Student: The target is a bacterial HTH arsR-type domain-containing protein: MNKNLLTLADCAPASTAEPMARAKAEDISSLLKAVADPTRLQILAMIAKADLQESCVCDLTGPLGLSQPTISHHLKKLAEVDLVEKQRRGTWIWYSLNKARWSQIAQLFA

The starting minibinder is: SPPVADIDVAALSSDELQALLERLWREGRIEDLTEIINRAADADDDDGGTTRRFFRAVLGFLGRIIDS

Modelled complex:
Amino acid sequence: MNKNLLTLADCAPASTAEPMARAKAEDISSLLKAVADPTRLQILAMIAKADLQESCVCDLTGPLGLSQPTISHHLKKLAEVDLVEKQRRGTWIWYSLNKARWSQIAQLFA
Amino acid sequence: SPPVADIDVAALSSDELQALLERLWREGRIEDLTEIINRAADADDDDGGTTRRFFRAVLGFLGRIIDS
């Protein structure tokens, strides 16, 4: 017998879906944990609706009723998973949506 | 609408979960919405199907937030 097809047939093939690669699953898990917070969801929505999809940290404090250090803490969490990008503009720090990251996320389920 | 404590997240399909998250967002029930995300993330399911269903639903919801 010049094939081992009977051996392969005896081991039913795994389901047609391959499990997600571990590194990819860990990346997605970290991202989901970062957004499982009411304040961070509100921040993302505010930045997404802002002109050019960017906002100064100073403009987020009033609507959210939170201090600037608290807002900066949340923005750091979002930046650690690449959902937003930090840019210093003079004396002010700006955050914008990371469009490449969001495009990558959208392609995961296309 | 029913309290989120009564919703069995594990029984929802990916599409149903995404629709629930979007509805809670539209209703301004953000704390309830993150409670649902946290319950889905904490569900202990080693077969992988719940994890993929959860990821798809939440990422789809996030895409709707960003696009709207």

Every structure and binding outcome here is computed rather than measured.

True or false: the binder mutant P2V+I30V+F55Y+I65R would outperform the starting design, our first reference.

Tutor: False; it is predicted to underperform badly, with no reliable placement on the target. In the reference, binder Ile30 touches target Pro38 and Gln42, binder Phe55 meets target Met20, Ile28 and Leu32, and binder Ile65 rests on target Ala45. Binder Pro2 has no lasting contact. A charged arginine beside that alanine may be costly, but the edits cannot be separated.

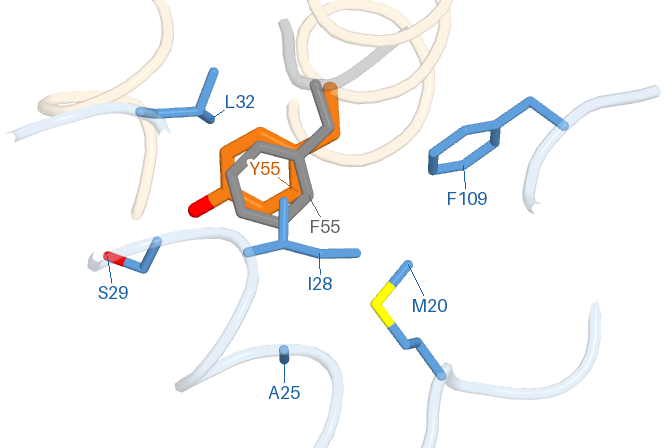
F55Y near target Met20, Ile28 and Leu32, with the old side chain gray, the new one orange and target residues blue. Each close-up shows one of several predicted models, with close polar atoms joined by dashes; a bond that most other predictions lack is treated as absent in the text.

Student: Could I30L+L33H+N38Y+L62E weaken the interaction?

Tutor: Yes, it is expected to weaken it greatly, and no dependable complex emerges. Binder Leu33 normally covers target Leu41, and binder Leu62 lies against target Val35 and Trp102. Polar replacements probably suit these greasy surfaces poorly, though the other edits may contribute.

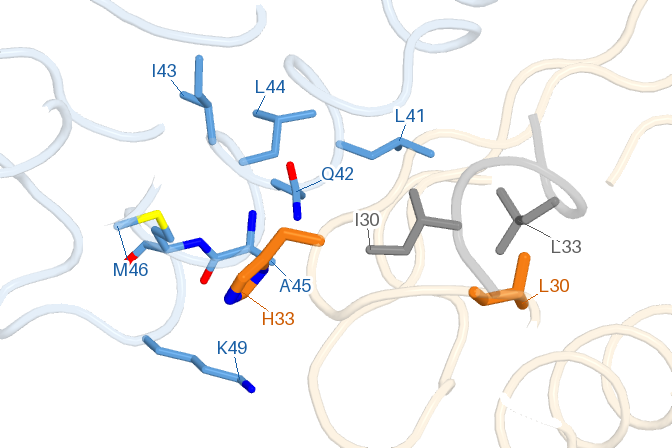
L33H and I30L, overlaid on the reference pose, near target Leu41, Gln42 and Ala45.

Student: Is E31V+F55L a weaker or stronger partner for the target?

Tutor: Weaker, the predictions suggest. Binder Val31 only grazes target Pro38, where glutamate sat snugly. Binder Leu55 keeps target Ile28 and Leu32 but loses Met20. Both replacements are shorter, so lost reach at either site could explain it.

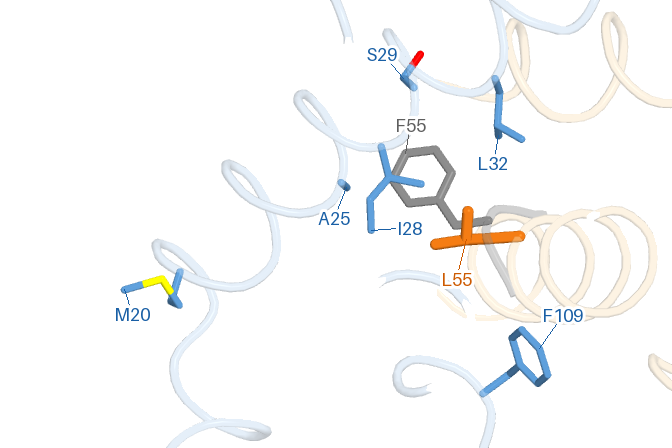
F55L beside target Met20, Ile28 and Leu32.

Student: Is binding worse or better with N38R?

Tutor: Better, as modelled. Binder Asn38, in helix 2, hardly reaches target Ala36, whereas arginine hydrogen-bonds to that residue's backbone. The longer side chain plausibly brings a donor within range of the carbonyl. This mutant becomes the reference.

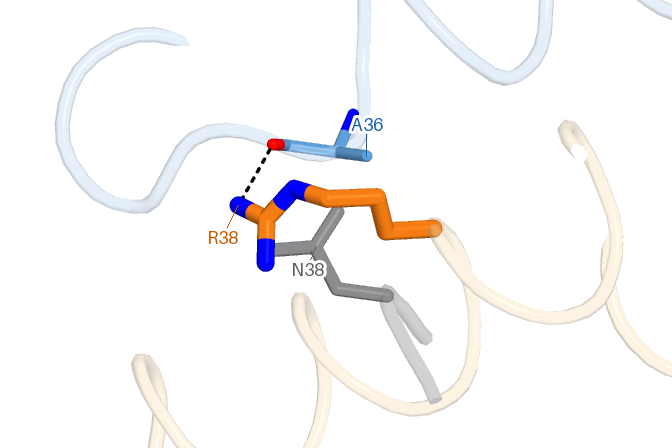
N38R beside target Ala36.

Student: Would I30W make the design bind any differently?

Tutor: Yes, it is predicted to bind more weakly. Binder Trp30 retains target Pro38 but gives up the contact isoleucine made with target Gln42. The broad, rigid ring may fit this part of the interface less well than a compact aliphatic group.

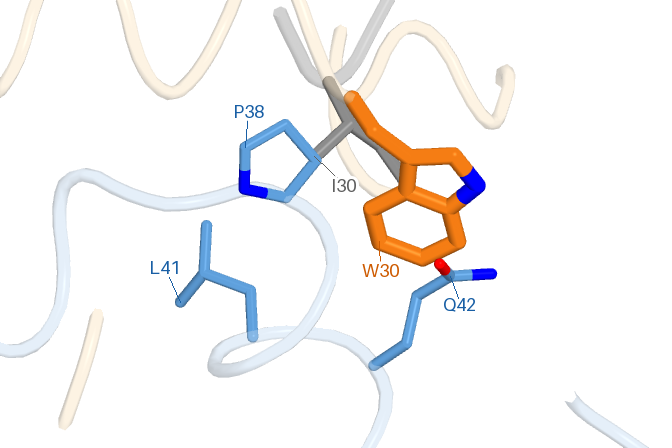
I30W near target Pro38, Leu41 and Gln42.

Student: True or false: A41R+R52N would outperform the reference.

Tutor: False; computed binding is far worse, and the binder's placement is uncertain. Binder Ala41 sits against target Leu32 and Lys33, with its backbone hydrogen-bonded to target Ser29. Binder Arg52, in a loop, has no consistent partner. Crowding by arginine at the close-fitting alanine site is therefore my suspicion, although that edit is not isolated.

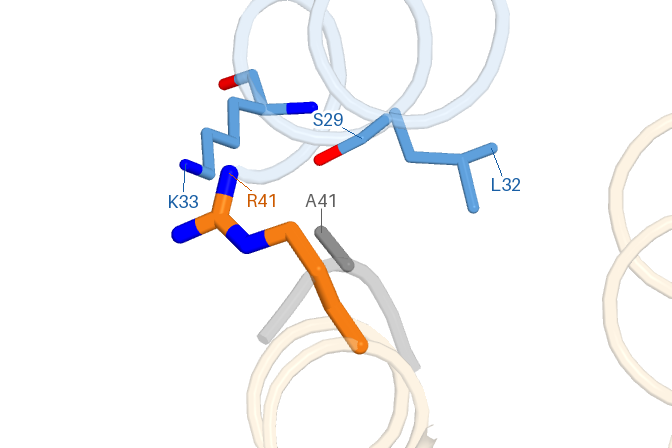
A41R, overlaid on the reference pose, near target Ser29, Leu32 and Lys33.

Student: Could D44W+G60V+L62N+I65L weaken the interaction?

Tutor: Yes, severely by prediction, leaving no trustworthy pose. Binder Asp44 and Gly60 have little contact to lose, and leucine is a mild change for binder Ile65. Replacing binder Leu62, however, again puts a polar group where target Val35 and Trp102 meet a hydrophobic one, which may be the main cost.

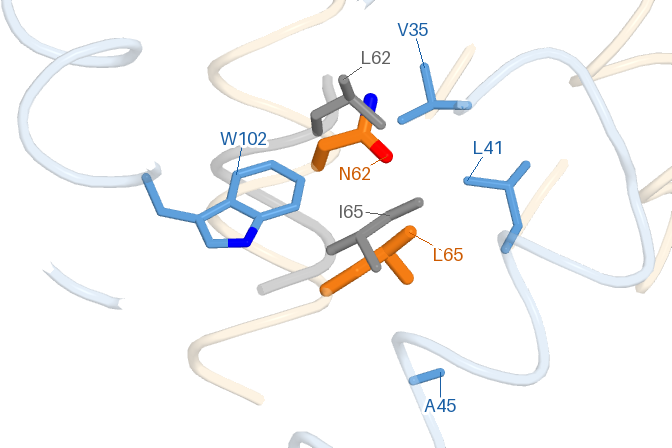
L62N and I65L near target Val35, Ala45 and Trp102.

Student: Is R52H a weaker or stronger partner?

Tutor: Apparently neither; predicted binding is about the same. Neither arginine nor histidine at this binder loop position holds on to the target, which probably explains the indifference. The reference keeps Arg52.

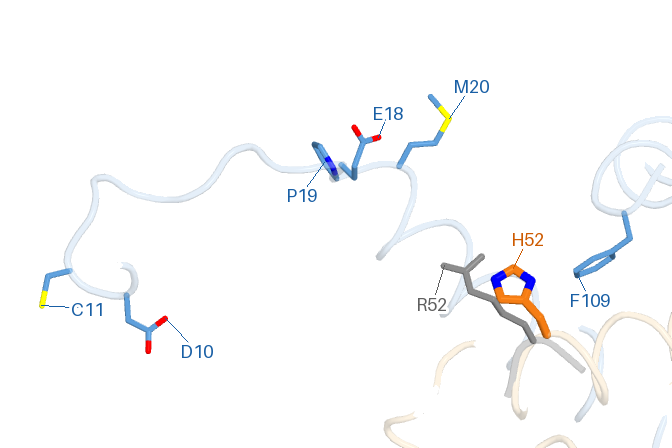
R52H with target Glu18, Pro19 and Met20.

Student: Is binding worse or better with A41V?

Tutor: Neither; it is essentially unchanged in the model. Binder Val41 still meets target Leu32 and Lys33, although the backbone hydrogen bond to target Ser29 disappears and binder Ile37 loses target Leu32. Valine's extra nonpolar surface may offset those losses. The reference keeps Ala41.

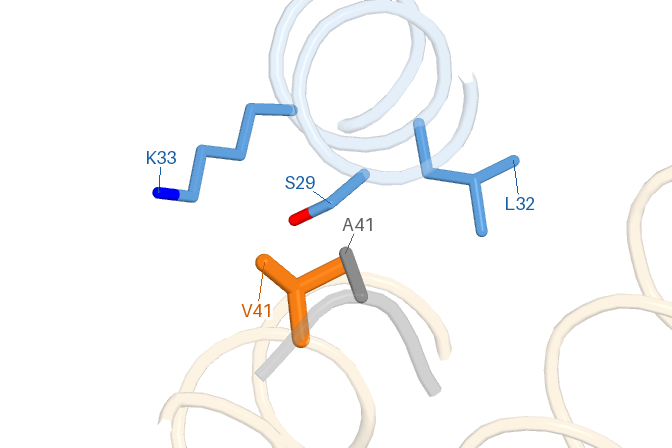
A41V beside target Ser29, Leu32 and Lys33.

Student: Would I37V+I66W make the design bind any differently?

Tutor: Yes, much weaker binding is expected, with no convincing bound arrangement. In the reference, binder Ile37 contacts target Leu32 and Ala36, while binder Ile66 nestles against target Leu97 and Trp102. Trimming the first could leave a gap, and enlarging the second could cause a clash. Staying hydrophobic is apparently not enough.

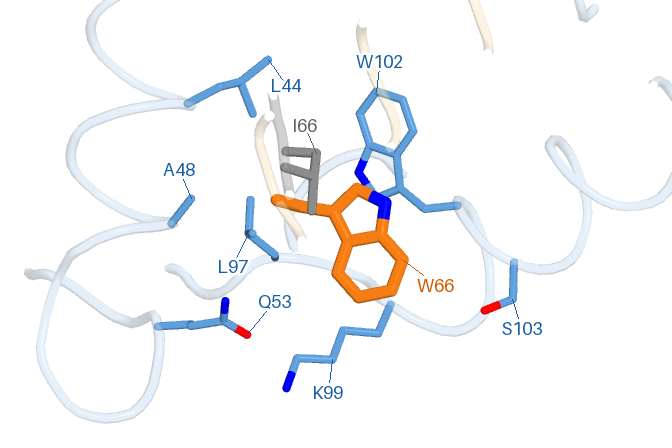
I66W near target Ala48, Leu97 and Trp102.

Student: True or false: L59W+G60L+F61I+I65Y would outperform the reference.

Tutor: False; it is predicted to fall far short, and its pose is unresolved. All these edits lie in binder helix 3, where Leu59 meets target Ile105 and Phe109, and binder Ile65 meets target Ala45. Binder Gly60 and Phe61 only skim the target. Large aromatics at the two packed sites might hold the helix away, but no single edit can be blamed.

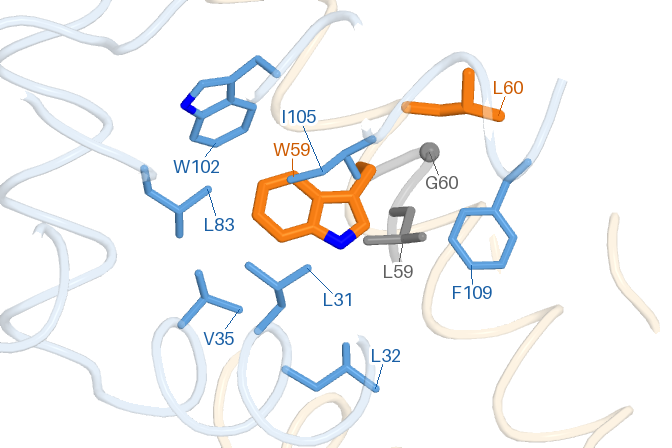
L59W and G60L near target Leu31, Ile105 and Phe109.

Student: Could T34E+L59M weaken the interaction?

Tutor: Yes, the computed loss is large, with no credible docking. Binder Thr34 is tucked among target Ala36, Asp37, Pro38 and Leu41, so glutamate would bring extra length and a negative charge next to an aspartate. That seems harsher than methionine replacing binder Leu59 against target Ile105 and Phe109, though either could matter.

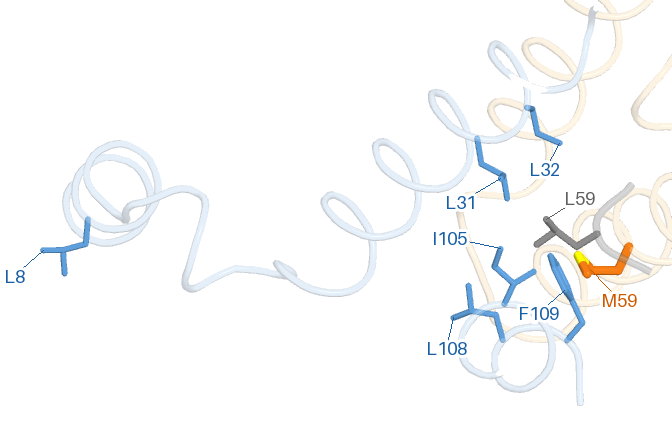
L59M near target Leu31, Ile105 and Phe109.

Student: Is I30V+D45E+F55Y+G63I a weaker or stronger partner?

Tutor: Stronger, it appears from the predictions, and all four edits enter the reference. Binder Ile63 reaches target Ile105 and Ala106, where glycine offered no stable contact. Binder Val30 keeps target Pro38 and trades Gln42 for Leu41. Binder Tyr55 keeps target Met20 and Ile28 but loses Leu32, while binder Leu59 gains target Leu108. Binder Glu45, like the aspartate before it, has no settled contact here.

The added hydrophobic packing is an appealing explanation, but it is not isolated. I30V and F55Y also belong to the first mutant, so their acceptance here points suspicion there toward I65R.

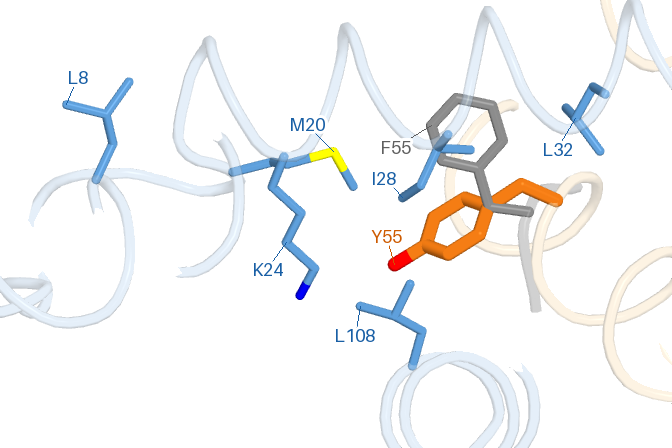
F55Y among target Met20, Lys24, Ile28 and Leu32.

Student: Is binding worse or better with V58I+G60R?

Tutor: Better, by prediction, so both edits join the reference. Binder Ile58 touches target Leu32 as valine did, and binder Arg60 lies against target Phe109, which glycine merely brushed. Arginine's long chain and flat charged tip can both suit an aromatic ring. Elsewhere, binder Arg52 gains target Met20, and binder Leu59 exchanges target Leu108 for Leu31. Either edit could supply the benefit.

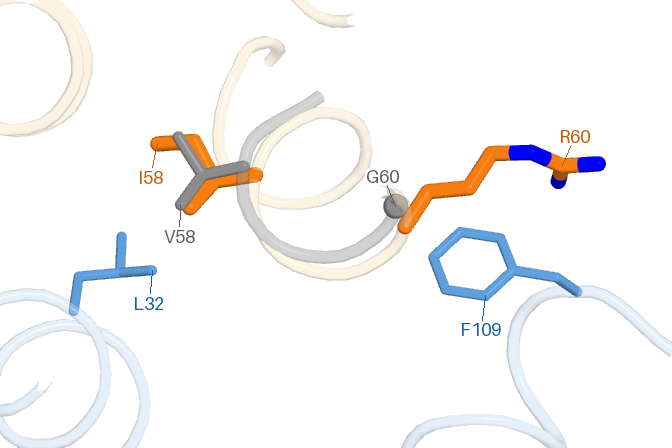
V58I and G60R beside target Leu32 and Phe109.

Student: Would R56V make the design bind any differently?

Tutor: Yes, more weakly in the model. Binder Val56 still touches target Phe109, but its side chain cannot make arginine's hydrogen bond to the backbone of target Leu108. A hydrogen bond that the reference now has between binder Glu45 and target Ser29 also goes. Those polar losses probably account for the decline.

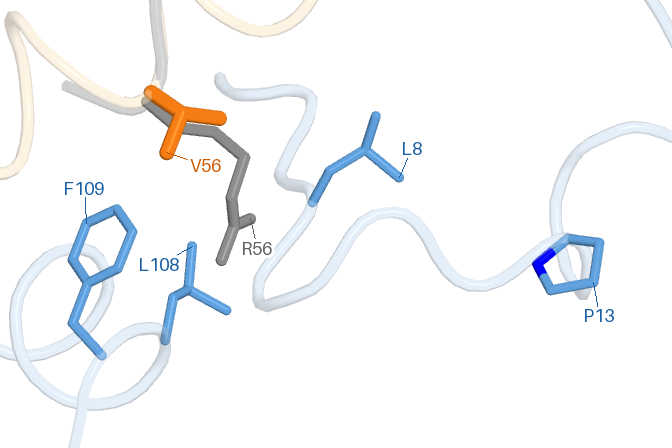
R56V near target Leu108 and Phe109.

Student: True or false: R52A+R56L+I58Y+L59F would outperform the reference.

Tutor: False; predicted binding is far poorer, and the binder shifts. Binder Ala52 loses target Met20, and binder Leu56 loses the hydrogen bond to target Leu108. Binder Tyr58 adds target Val35, binder Phe59 keeps leucine's partners, and binder Arg60 gains hydrogen bonds to the backbone of target Phe109 and Ala110. Yet binder Val30 and Thr34 both leave target Leu41, and binder Glu45 releases target Ser29. Perhaps the bulkier helix 3 settles at the expense of helix 2.

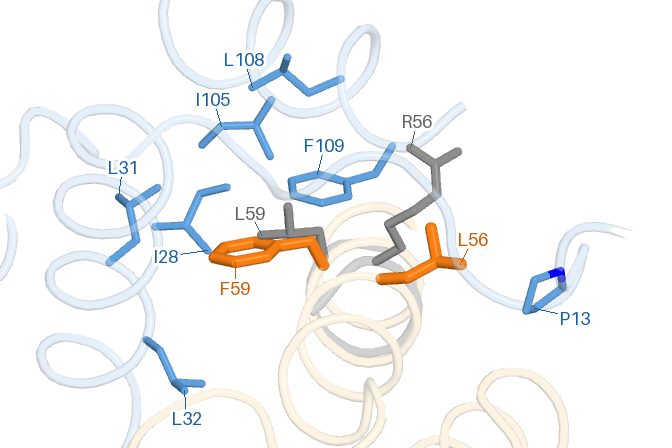
L59F and R56L near target Leu31, Ile105, Leu108 and Phe109.

Student: Which design is best overall?

Tutor: The one carrying I30V+N38R+D45E+F55Y+V58I+G60R+G63I, with a confidently modelled interface and far better predicted binding than the start: SPPVADIDVAALSSDELQALLERLWREGRVEDLTEIIRRAADADEDDGGTTRRFYRAILRFLIRIIDS

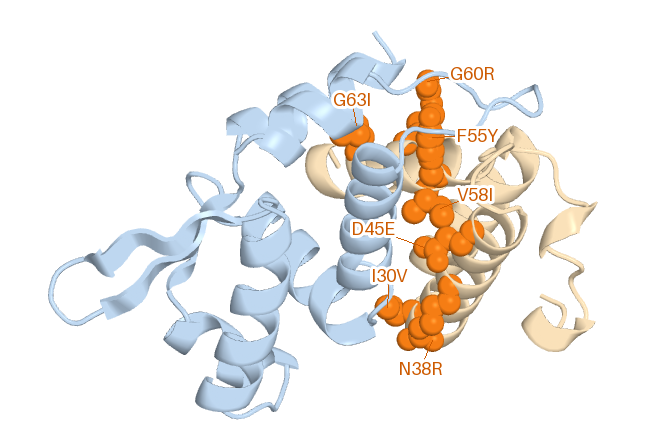
The final complex, with the target pale blue, the binder pale orange and side chains that differ from the start as orange spheres.

Student: What does this target want from a binder?

Tutor: The predictions favor a closely fitted hydrophobic face. Binder Trp25, Val30, Leu33, Thr34 and Ile37 cover the target region around Ala36, Pro38 and Leu41. On binder helix 3, aromatic Tyr55 reaches target Met20 and Ile28. The binder's aliphatic Ile58, Leu59, Leu62, Ile63, Ile65 and Ile66 span a surface including target Leu32, Val35, Ala45, Trp102 and Ile105.

Around that face, they favor long polar side chains: binder Arg38 and Arg56 bonding to the target backbone, each supported by a single-edit mutant, and, less certainly, binder Arg60 on target Phe109 and binder Glu45 at target Ser29.

They disfavor tryptophan at binder position 30 and removing binder Arg56. Combined edits also suggest avoiding polar residues at binder positions 33, 62 and 65, glutamate at 34, arginine at 41, and large aromatics at 58, 59, 65 and 66.